User: The target is the RNA 2-O ribose methyltransferase substrate binding domain-containing protein from Dictyobacter, possibly just one domain of it.

Target sequence: MEKQHHTQTEQHQRFSGFSDTIITHRTNPKIKQIRALLKSSERERTGLALVEGLRLVTEALRSPQRVRHLLVAPELLRSLHGQALLQEQRQKRLPCLYVSSEVFQSFSRKDNPQGIIVETHQRPDRRLHLKAEQPIVSGCGHK

Starting minibinder: QSEAKAAALVQFRLMLLLEKIGSPPARRLRRRFMRVAVRFEASSDPAERRRLFAEERRMLAEMERMYEEAKRAQ

Structure prediction before any mutation:
């Protein structure tokens, strides 16, 4: 007989765990969940996507109710503008996760990542249905 | 570069400490830090950048001391 009730009662630690600690291990459960979003089947299942890069992240943050996490690699977020954006979102109490550059690169689709990604609920683009020949390409990269 | 990664990490730690302390001396130290950080970003001279980064690290250490002192006074 399975005795898995202990694992269910520990979910309160996740809720209280808005931590400023930098995650350094690829096997961290939250990191595994993020990396799974690189697969289209997981994006379809969850309704979540990753938006990468300072410009696209800034645009996504205009709809903060759709943002689940702001993912930051402090070692890679070098621009003063990007750091000010992070500070602003922390003041607004947006959930933030911090990772090492190595962990960030394990779910980044860019060769030279800027160290900032949002995990967000997907939004349909209604203007593309008026012009069916102009697809929108998300910042998540290829395949 | 590893230099740029180190500077970005210093700036991140200072941001976190300022949020925790929030006092007028800490805000003044942050303003001094921002002047140094702007000059660091504007500089193309490796020797000047090294000196400016060393100054940034000294200011981080100073803010860390401020934080520890504030905790002990509670």
């Amino acid at each position: 007989m399975e005795k898995q009730h202990h694992t269910q009662t520990e979910q309160h630690q996740r809720f209280s765990g808005f931590s400023d600690t930098i995650i350094t291990h690829r096997t961290n459960p939250k990191i595994k969940q993020i990396r799974a979003l690189l697969k289209s089947s997981e994006r379809e299942r969850t309704g979540l996507a990753l938006v990468e890069g300072l410009r696209l992240v800034t645009e996504a943050l205009r709809s903060p109710q759709r943002v689940r996490h702001l993912l930051v690699a402090p070692e890679l977020l070098r621009s003063l503008h990007g750091q000010a954006l992070l500070q602003e979102q922390r003041q607004k109490r947006l959930p933030c996760l911090y990772v090492s550059s190595e962990v960030f690169q394990s779910f980044s689709r860019k060769d030279n990542p800027q160290g900032i990604i949002v995990e967000t609920h997907q939004r349909p683009d209604r203007r593309l249905h008026l012009k069916a020949e102009q697809p929108i390409v998300s910042g998540c990269g290829h395949k | 570069q590893s230099e740029a990664k180190a500077a970005a990490l210093v700036q991140f730690r200072l941001m976190l400490l300022l949020e925790k302390i929030g006092s007028p001396p800490a805000r003044r130290l942050r303003r001094r830090f921002m002047r140094v950080a702007v000059r660091f970003e504007a500089s193309s001279d490796p020797a000047e950048r090294r000196r400016l980064f060393a100054e940034e690290r000294r200011m981080l250490a100073e803010m860390e001391r401020m934080y520890e002192e504030a905790k002990r006074a509670q």

Expert: All structures here, and all verdicts on whether an edit strengthens, weakens or maintains binding, are computed rather than measured.

User: What does Met34Ile do in the binder's second helix?

Expert: It ranks lower than the starting design. Met34 has no stable contact with the target, and isoleucine only grazes the target's Leu80, which does little to explain the loss.

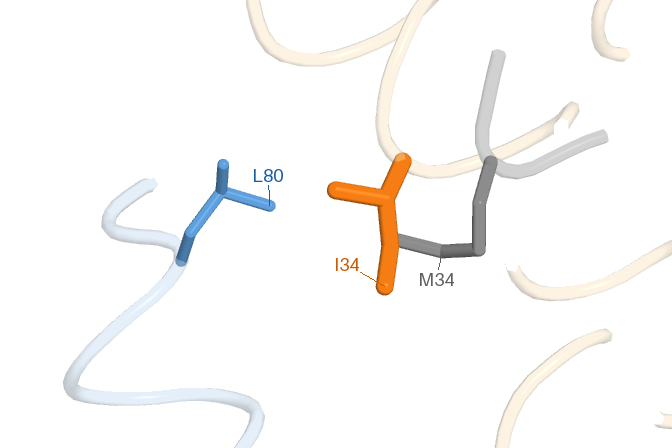
Met34Ile beside target Leu80, with the old side chain gray, the new one orange and the target's residues blue. Only one of the repeated predictions is pictured each time, with dashes for its possible hydrogen bonds; the description keeps to bonds found in a majority of the models.

User: What about Phe12Tyr, Met15Gln and Glu19Asp in the first helix?

Expert: A large predicted loss. In the starting binder, Phe12 rests against the target's Pro74, Leu86 and Tyr98, Met15 against its Leu86 and Gln87, and Glu19 forms a salt bridge with its Arg90. The variant cannot be placed reliably. Added polarity may suit that largely hydrophobic patch poorly, and aspartate may be too short for the bridge.

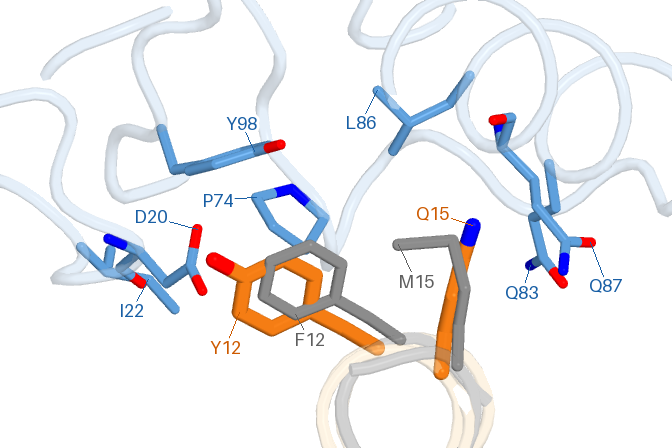
Met15Gln and Phe12Tyr with target Pro74, Leu86, Gln87 and Tyr98.

User: And Ala8Leu, Glu19Val and Glu41Arg?

Expert: This variant ranks far lower. Its position on the target is uncertain. Binder Ala8 sits against target Glu75 and Arg78, where leucine may not fit, and valine cannot form Glu19's salt bridge. Binder Glu41 brushes target Arg78, so arginine could bring like charges together. Any of these might contribute.

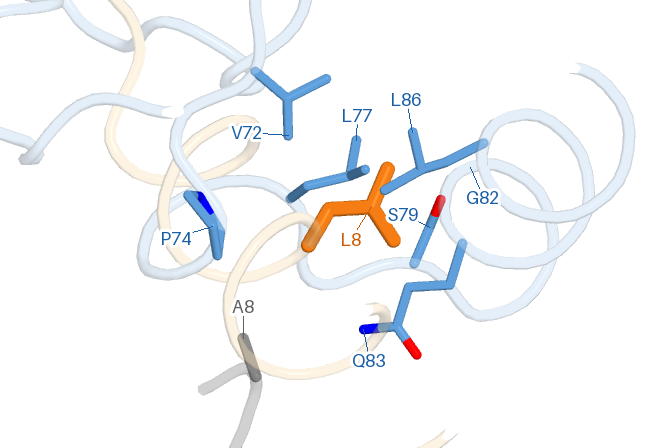
Ala8Leu among target Pro74, Leu77, Ser79, Gln83 and Leu86.

User: How does Arg30Tyr fare in the second helix?

Expert: It gives a predicted gain and becomes the current lead. Both side chains only skim target Gln87, and binder Gln11 loses its hydrogen bond to target Gln83, so the contacts leave the gain unexplained.

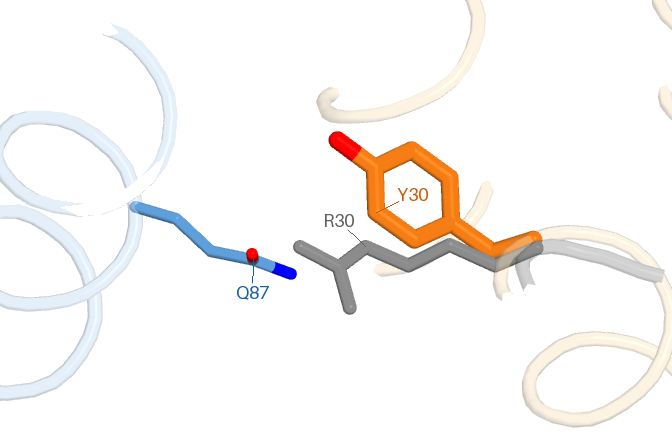
Arg30Tyr beside target Gln87.

User: What if that lead takes Phe12Ile, Glu19Tyr and Lys20His?

Expert: It is expected to be a much weaker binder. No dependable placement emerges. In the current lead, Phe12 nestles among target Ile22, Pro74, Leu86 and Tyr98, Glu19 pairs with target Arg90, and Lys20 makes no lasting contact. Losing the broad ring or the negative charge plausibly matters, but the effects cannot be separated.

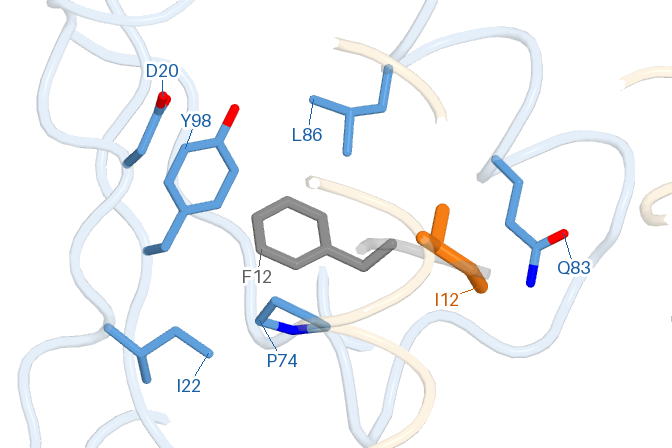
Phe12Ile with target Ile22, Pro74, Leu86 and Tyr98.

User: How about Leu9Glu, Phe12Thr and Glu41Asn?

Expert: The predicted loss is large, with no trustworthy model of the complex. Binder Leu9 only grazes target Ile22 and Pro74, as Glu41 does target Arg78. Threonine probably covers the hydrophobic patch less well than Phe12, while Glu9 would put a charge at its edge.

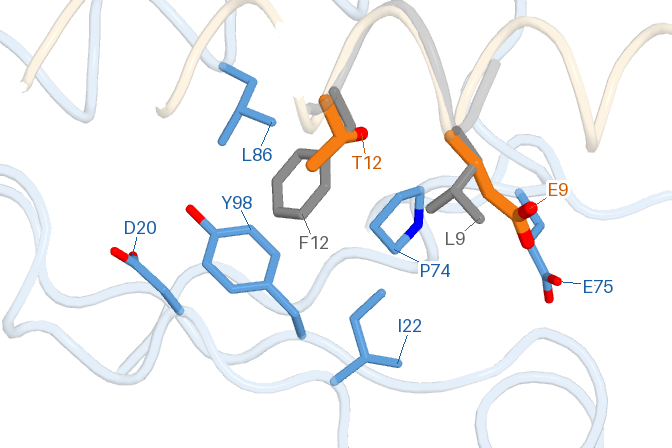
Phe12Thr and Leu9Glu near target Ile22, Pro74, Glu75, Leu86 and Tyr98.

User: What comes of Gln11His, Val38Ser and Glu68Phe, one in each helix?

Expert: The variant ranks higher, and all three edits join the current lead. His11 lies against target Gln83 as glutamine does, the smaller Ser38 keeps only faint contact with target Leu80, and position 68 stays off the interface. Binder Glu41 now settles against Leu80 and Tyr30 against target Gln87, while Phe12 leaves target Ile22. Serine may make room for Glu41, though no single edit can take the credit.

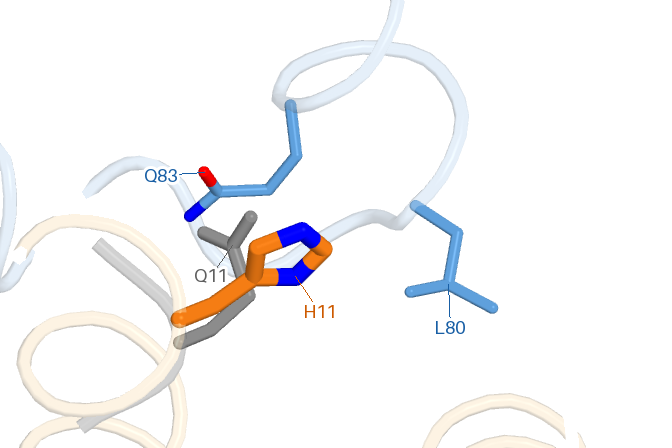
Gln11His with target Leu80 and Gln83.

User: And Leu14Met in the first helix, with Ala47Glu and Phe53Leu in the third?

Expert: This is expected to be a stronger binder, and it becomes the current lead. None of these positions steadily engages the target before or after. An effect on how the binder's helices fit together is possible, but the contacts offer no explanation.

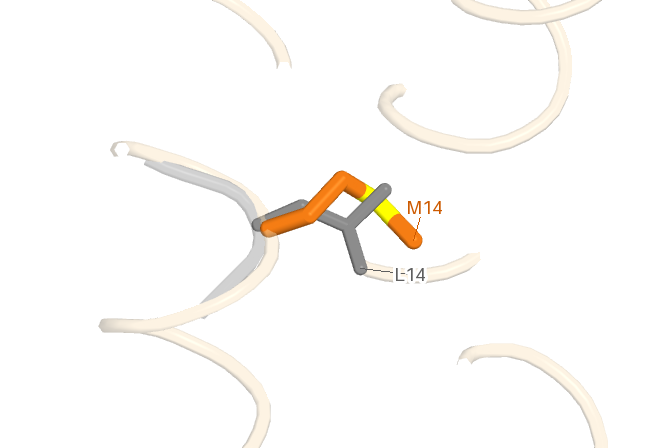
Leu14Met, with no target residue close enough to draw.

User: What does Val10Phe do in the first helix?

Expert: It brings a large predicted loss. Neither residue holds a target contact, yet the binder shifts. The hydrogen bonds from its Ala8 backbone to target Gln83 and from its Glu41 to the backbone of target Leu80 disappear. Binder Ala4 now meets target Arg78 and His11 hydrogen-bonds to Gln83, apparently without compensating. The bulky ring may disturb the interface indirectly.

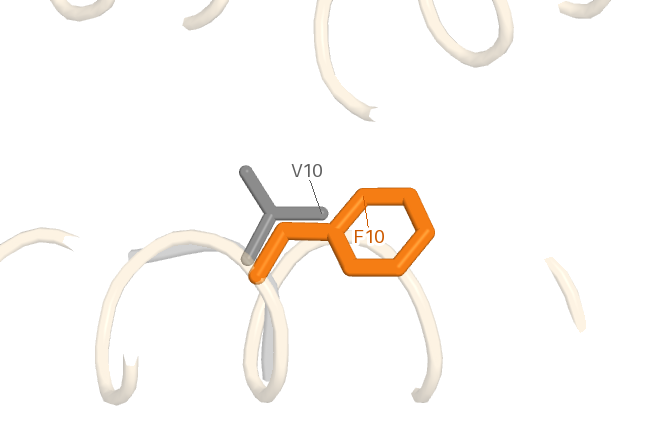
Val10Phe, with no target residue within drawing range.

User: What about Phe12Asp, with Leu60Val and Glu64Leu in the third helix?

Expert: That combination ranks far lower, and its placement is unresolved. Leu60 and Glu64 are off the interface in the current lead. The likeliest cause, though not isolated, is trading Phe12's ring for a small charged group, which is costly to bury against target Pro74, Leu86 and Tyr98.

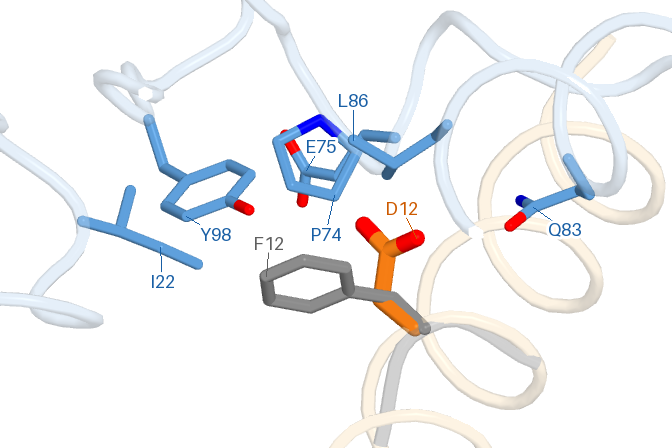
Phe12Asp with target Pro74, Leu86 and Tyr98.

User: Does Ser2Asn change anything?

Expert: It ranks about level, so the current lead keeps Ser2. Both are small polar residues at the start of the first helix with no regular target partner. Binder Ala4 gains contact with target Arg78, to no evident benefit.

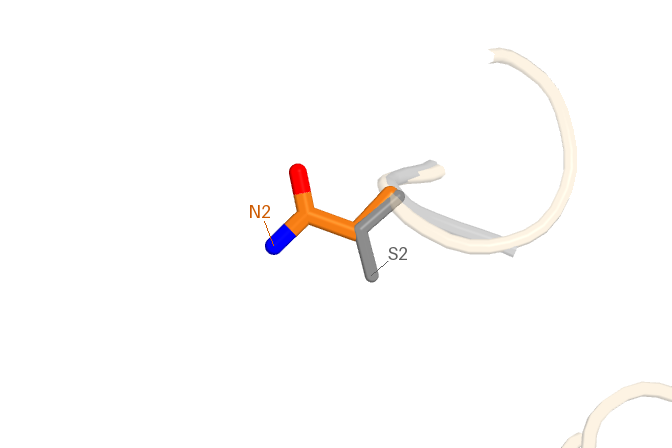
Ser2Asn, with no target residue near enough to show.

User: How do Leu16Met, Arg27Gln and Arg57Glu fare?

Expert: Together they give a predicted loss. Binder Leu16 leans on target Asp20 and Arg90, whereas methionine keeps Arg90 but exchanges Asp20 for target Phe18. Positions 27 and 57 remain out of contact. The binder shifts, bringing its Leu17 and Lys20 against target Phe15 and losing Ala8's backbone hydrogen bond. Its Arg13 also approaches target Arg14, where repulsion may offset the new contacts.

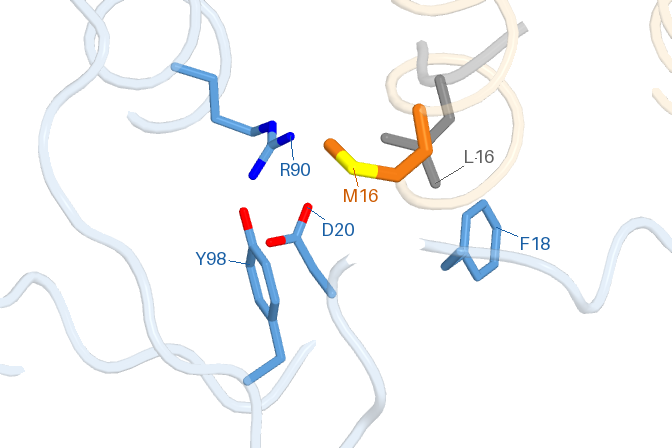
Leu16Met with target Phe18, Asp20, Arg90 and Tyr98.

User: And Leu18Glu, Tyr30Trp and Glu64Gln?

Expert: A much weaker binder is expected. Position 18 grazes target Gln87 either way, Trp30 meets Gln87 more fully than tyrosine, and Gln64 reaches target Phe15. But the binder moves: although His11 gains a hydrogen bond to target Gln83, those from Ala8 and Glu41 are lost, and Leu16 leaves target Asp20. The added contacts seem not to repay that rearrangement.

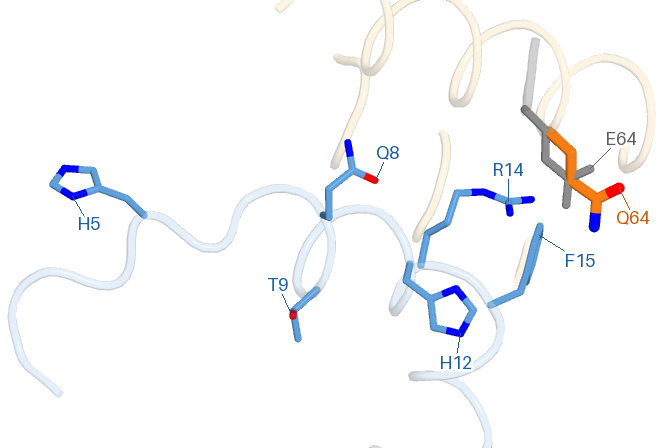
Glu64Gln near target His12, Arg14 and Phe15.

User: What happens with Arg13Asn, Glu64Gln and Arg65Leu?

Expert: The variant ranks lower. None of the original residues steadily contacts the target. Asn13 and Gln64 both lie against target Phe15, while Leu65 stays clear. Binder Leu16 again loses target Asp20, which may matter more than reaching Phe15.

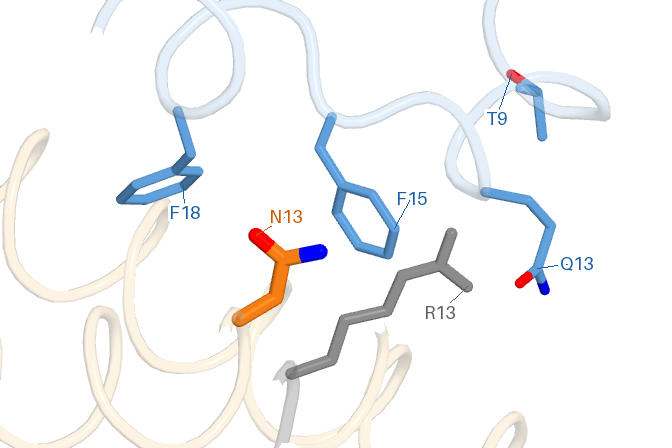
Arg13Asn with target Thr9, Gln13, Phe15 and Phe18.

User: How about Arg13Met, Leu16Asn and Glu41Lys?

Expert: These produce a large predicted loss. Position 13 stays unengaged. Asn16 hydrogen-bonds to target Arg90 but gives up leucine's close fit against Arg90 and Asp20. Lys41 still touches target Leu80, but its hydrogen bond goes to the backbone of target Arg78 instead. The binder shifts, its Leu17 and Lys20 meeting target Phe18, and His11 replaces Ala8 in bonding to target Gln83. Lysine's side chain cannot accept a hydrogen bond as glutamate's does, which may contribute.

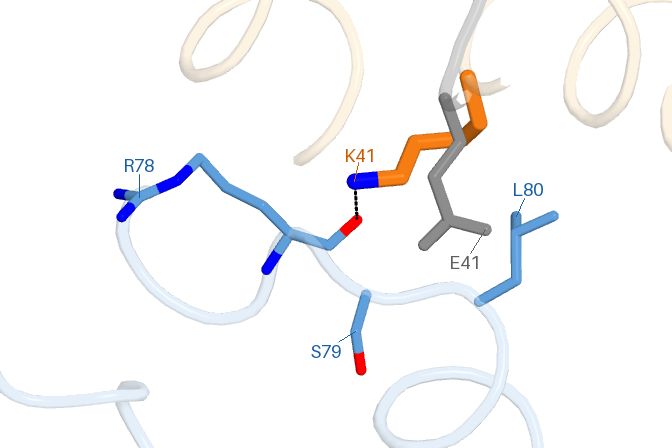
Glu41Lys beside target Arg78, Ser79 and Leu80.

User: What does His11Gln do, restoring the starting residue?

Expert: Predicted binding is essentially unchanged, and the current lead keeps His11. Glutamine also rests against target Gln83 and adds a hydrogen bond to it. The binder shifts, losing Ala8's backbone bond to Gln83 and bringing Ala37 against target Leu80. This suggests that the Ala8 bond is replaceable, and that histidine is not essential to the earlier gain.

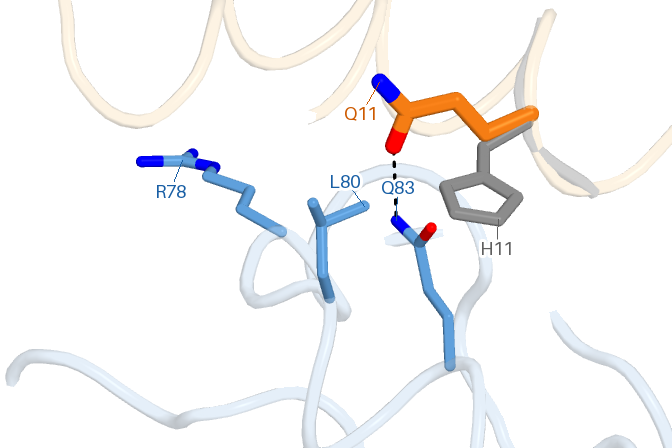
His11Gln with target Arg78, Leu80 and Gln83.

User: And Ala37Lys in the second helix?

Expert: It is expected to be a weaker binder. Lysine lies along target Leu80, which alanine only skims, and binder Ala4 meets target Arg78. However, binder Glu41 loses its hydrogen bond to Leu80's backbone. One helical turn away, the positive lysine may draw the glutamate from that partner.

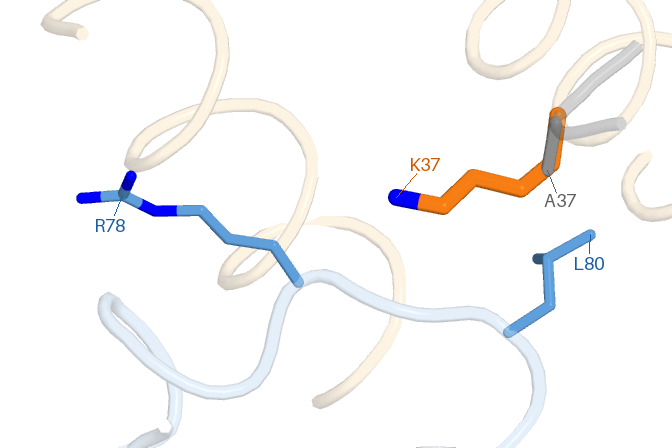
Ala37Lys beside target Arg78 and Leu80.

User: Which design comes out best overall?

Expert: The current lead, carrying Gln11His, Leu14Met, Arg30Tyr, Val38Ser, Ala47Glu, Phe53Leu and Glu68Phe. It ranks far higher than the start, and its interface is predicted with confidence.

Final sequence: QSEAKAAALVHFRMMLLLEKIGSPPARRLYRRFMRVASRFEASSDPEERRRLLAEERRMLAEMERMYFEAKRAQ

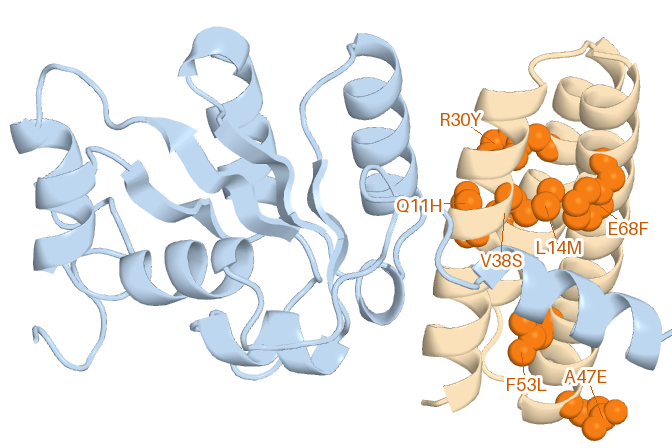
The whole final complex, with the target pale blue, the binder pale orange and side chains that differ from the start as orange spheres.

User: What does this target want from a binder?

Expert: The predictions favor a first helix with a hydrophobic center: Phe12 against target Pro74, Leu86 and Tyr98, Met15 against target Leu86 and Gln87, and Leu16 against target Asp20 and Arg90. Around it, the binder's Lys5 meets target Glu75, a small Ala8 fits by target Glu75 and Arg78, histidine or glutamine at 11 meets target Gln83, and an acidic Glu19 pairs with Arg90. From the second helix, Glu41 rests on target Leu80 and hydrogen-bonds to its backbone.

They disfavor replacing Phe12, Leu16, Glu19 or Glu41, although that evidence comes entirely from combined edits. Single edits argue against phenylalanine at 10, isoleucine at 34 and lysine at 37, and every variant that newly reaches target Phe15 or Phe18 ranks lower. The predicted gains come from edits at the rim of the interface or away from it, with the central side chains left in place.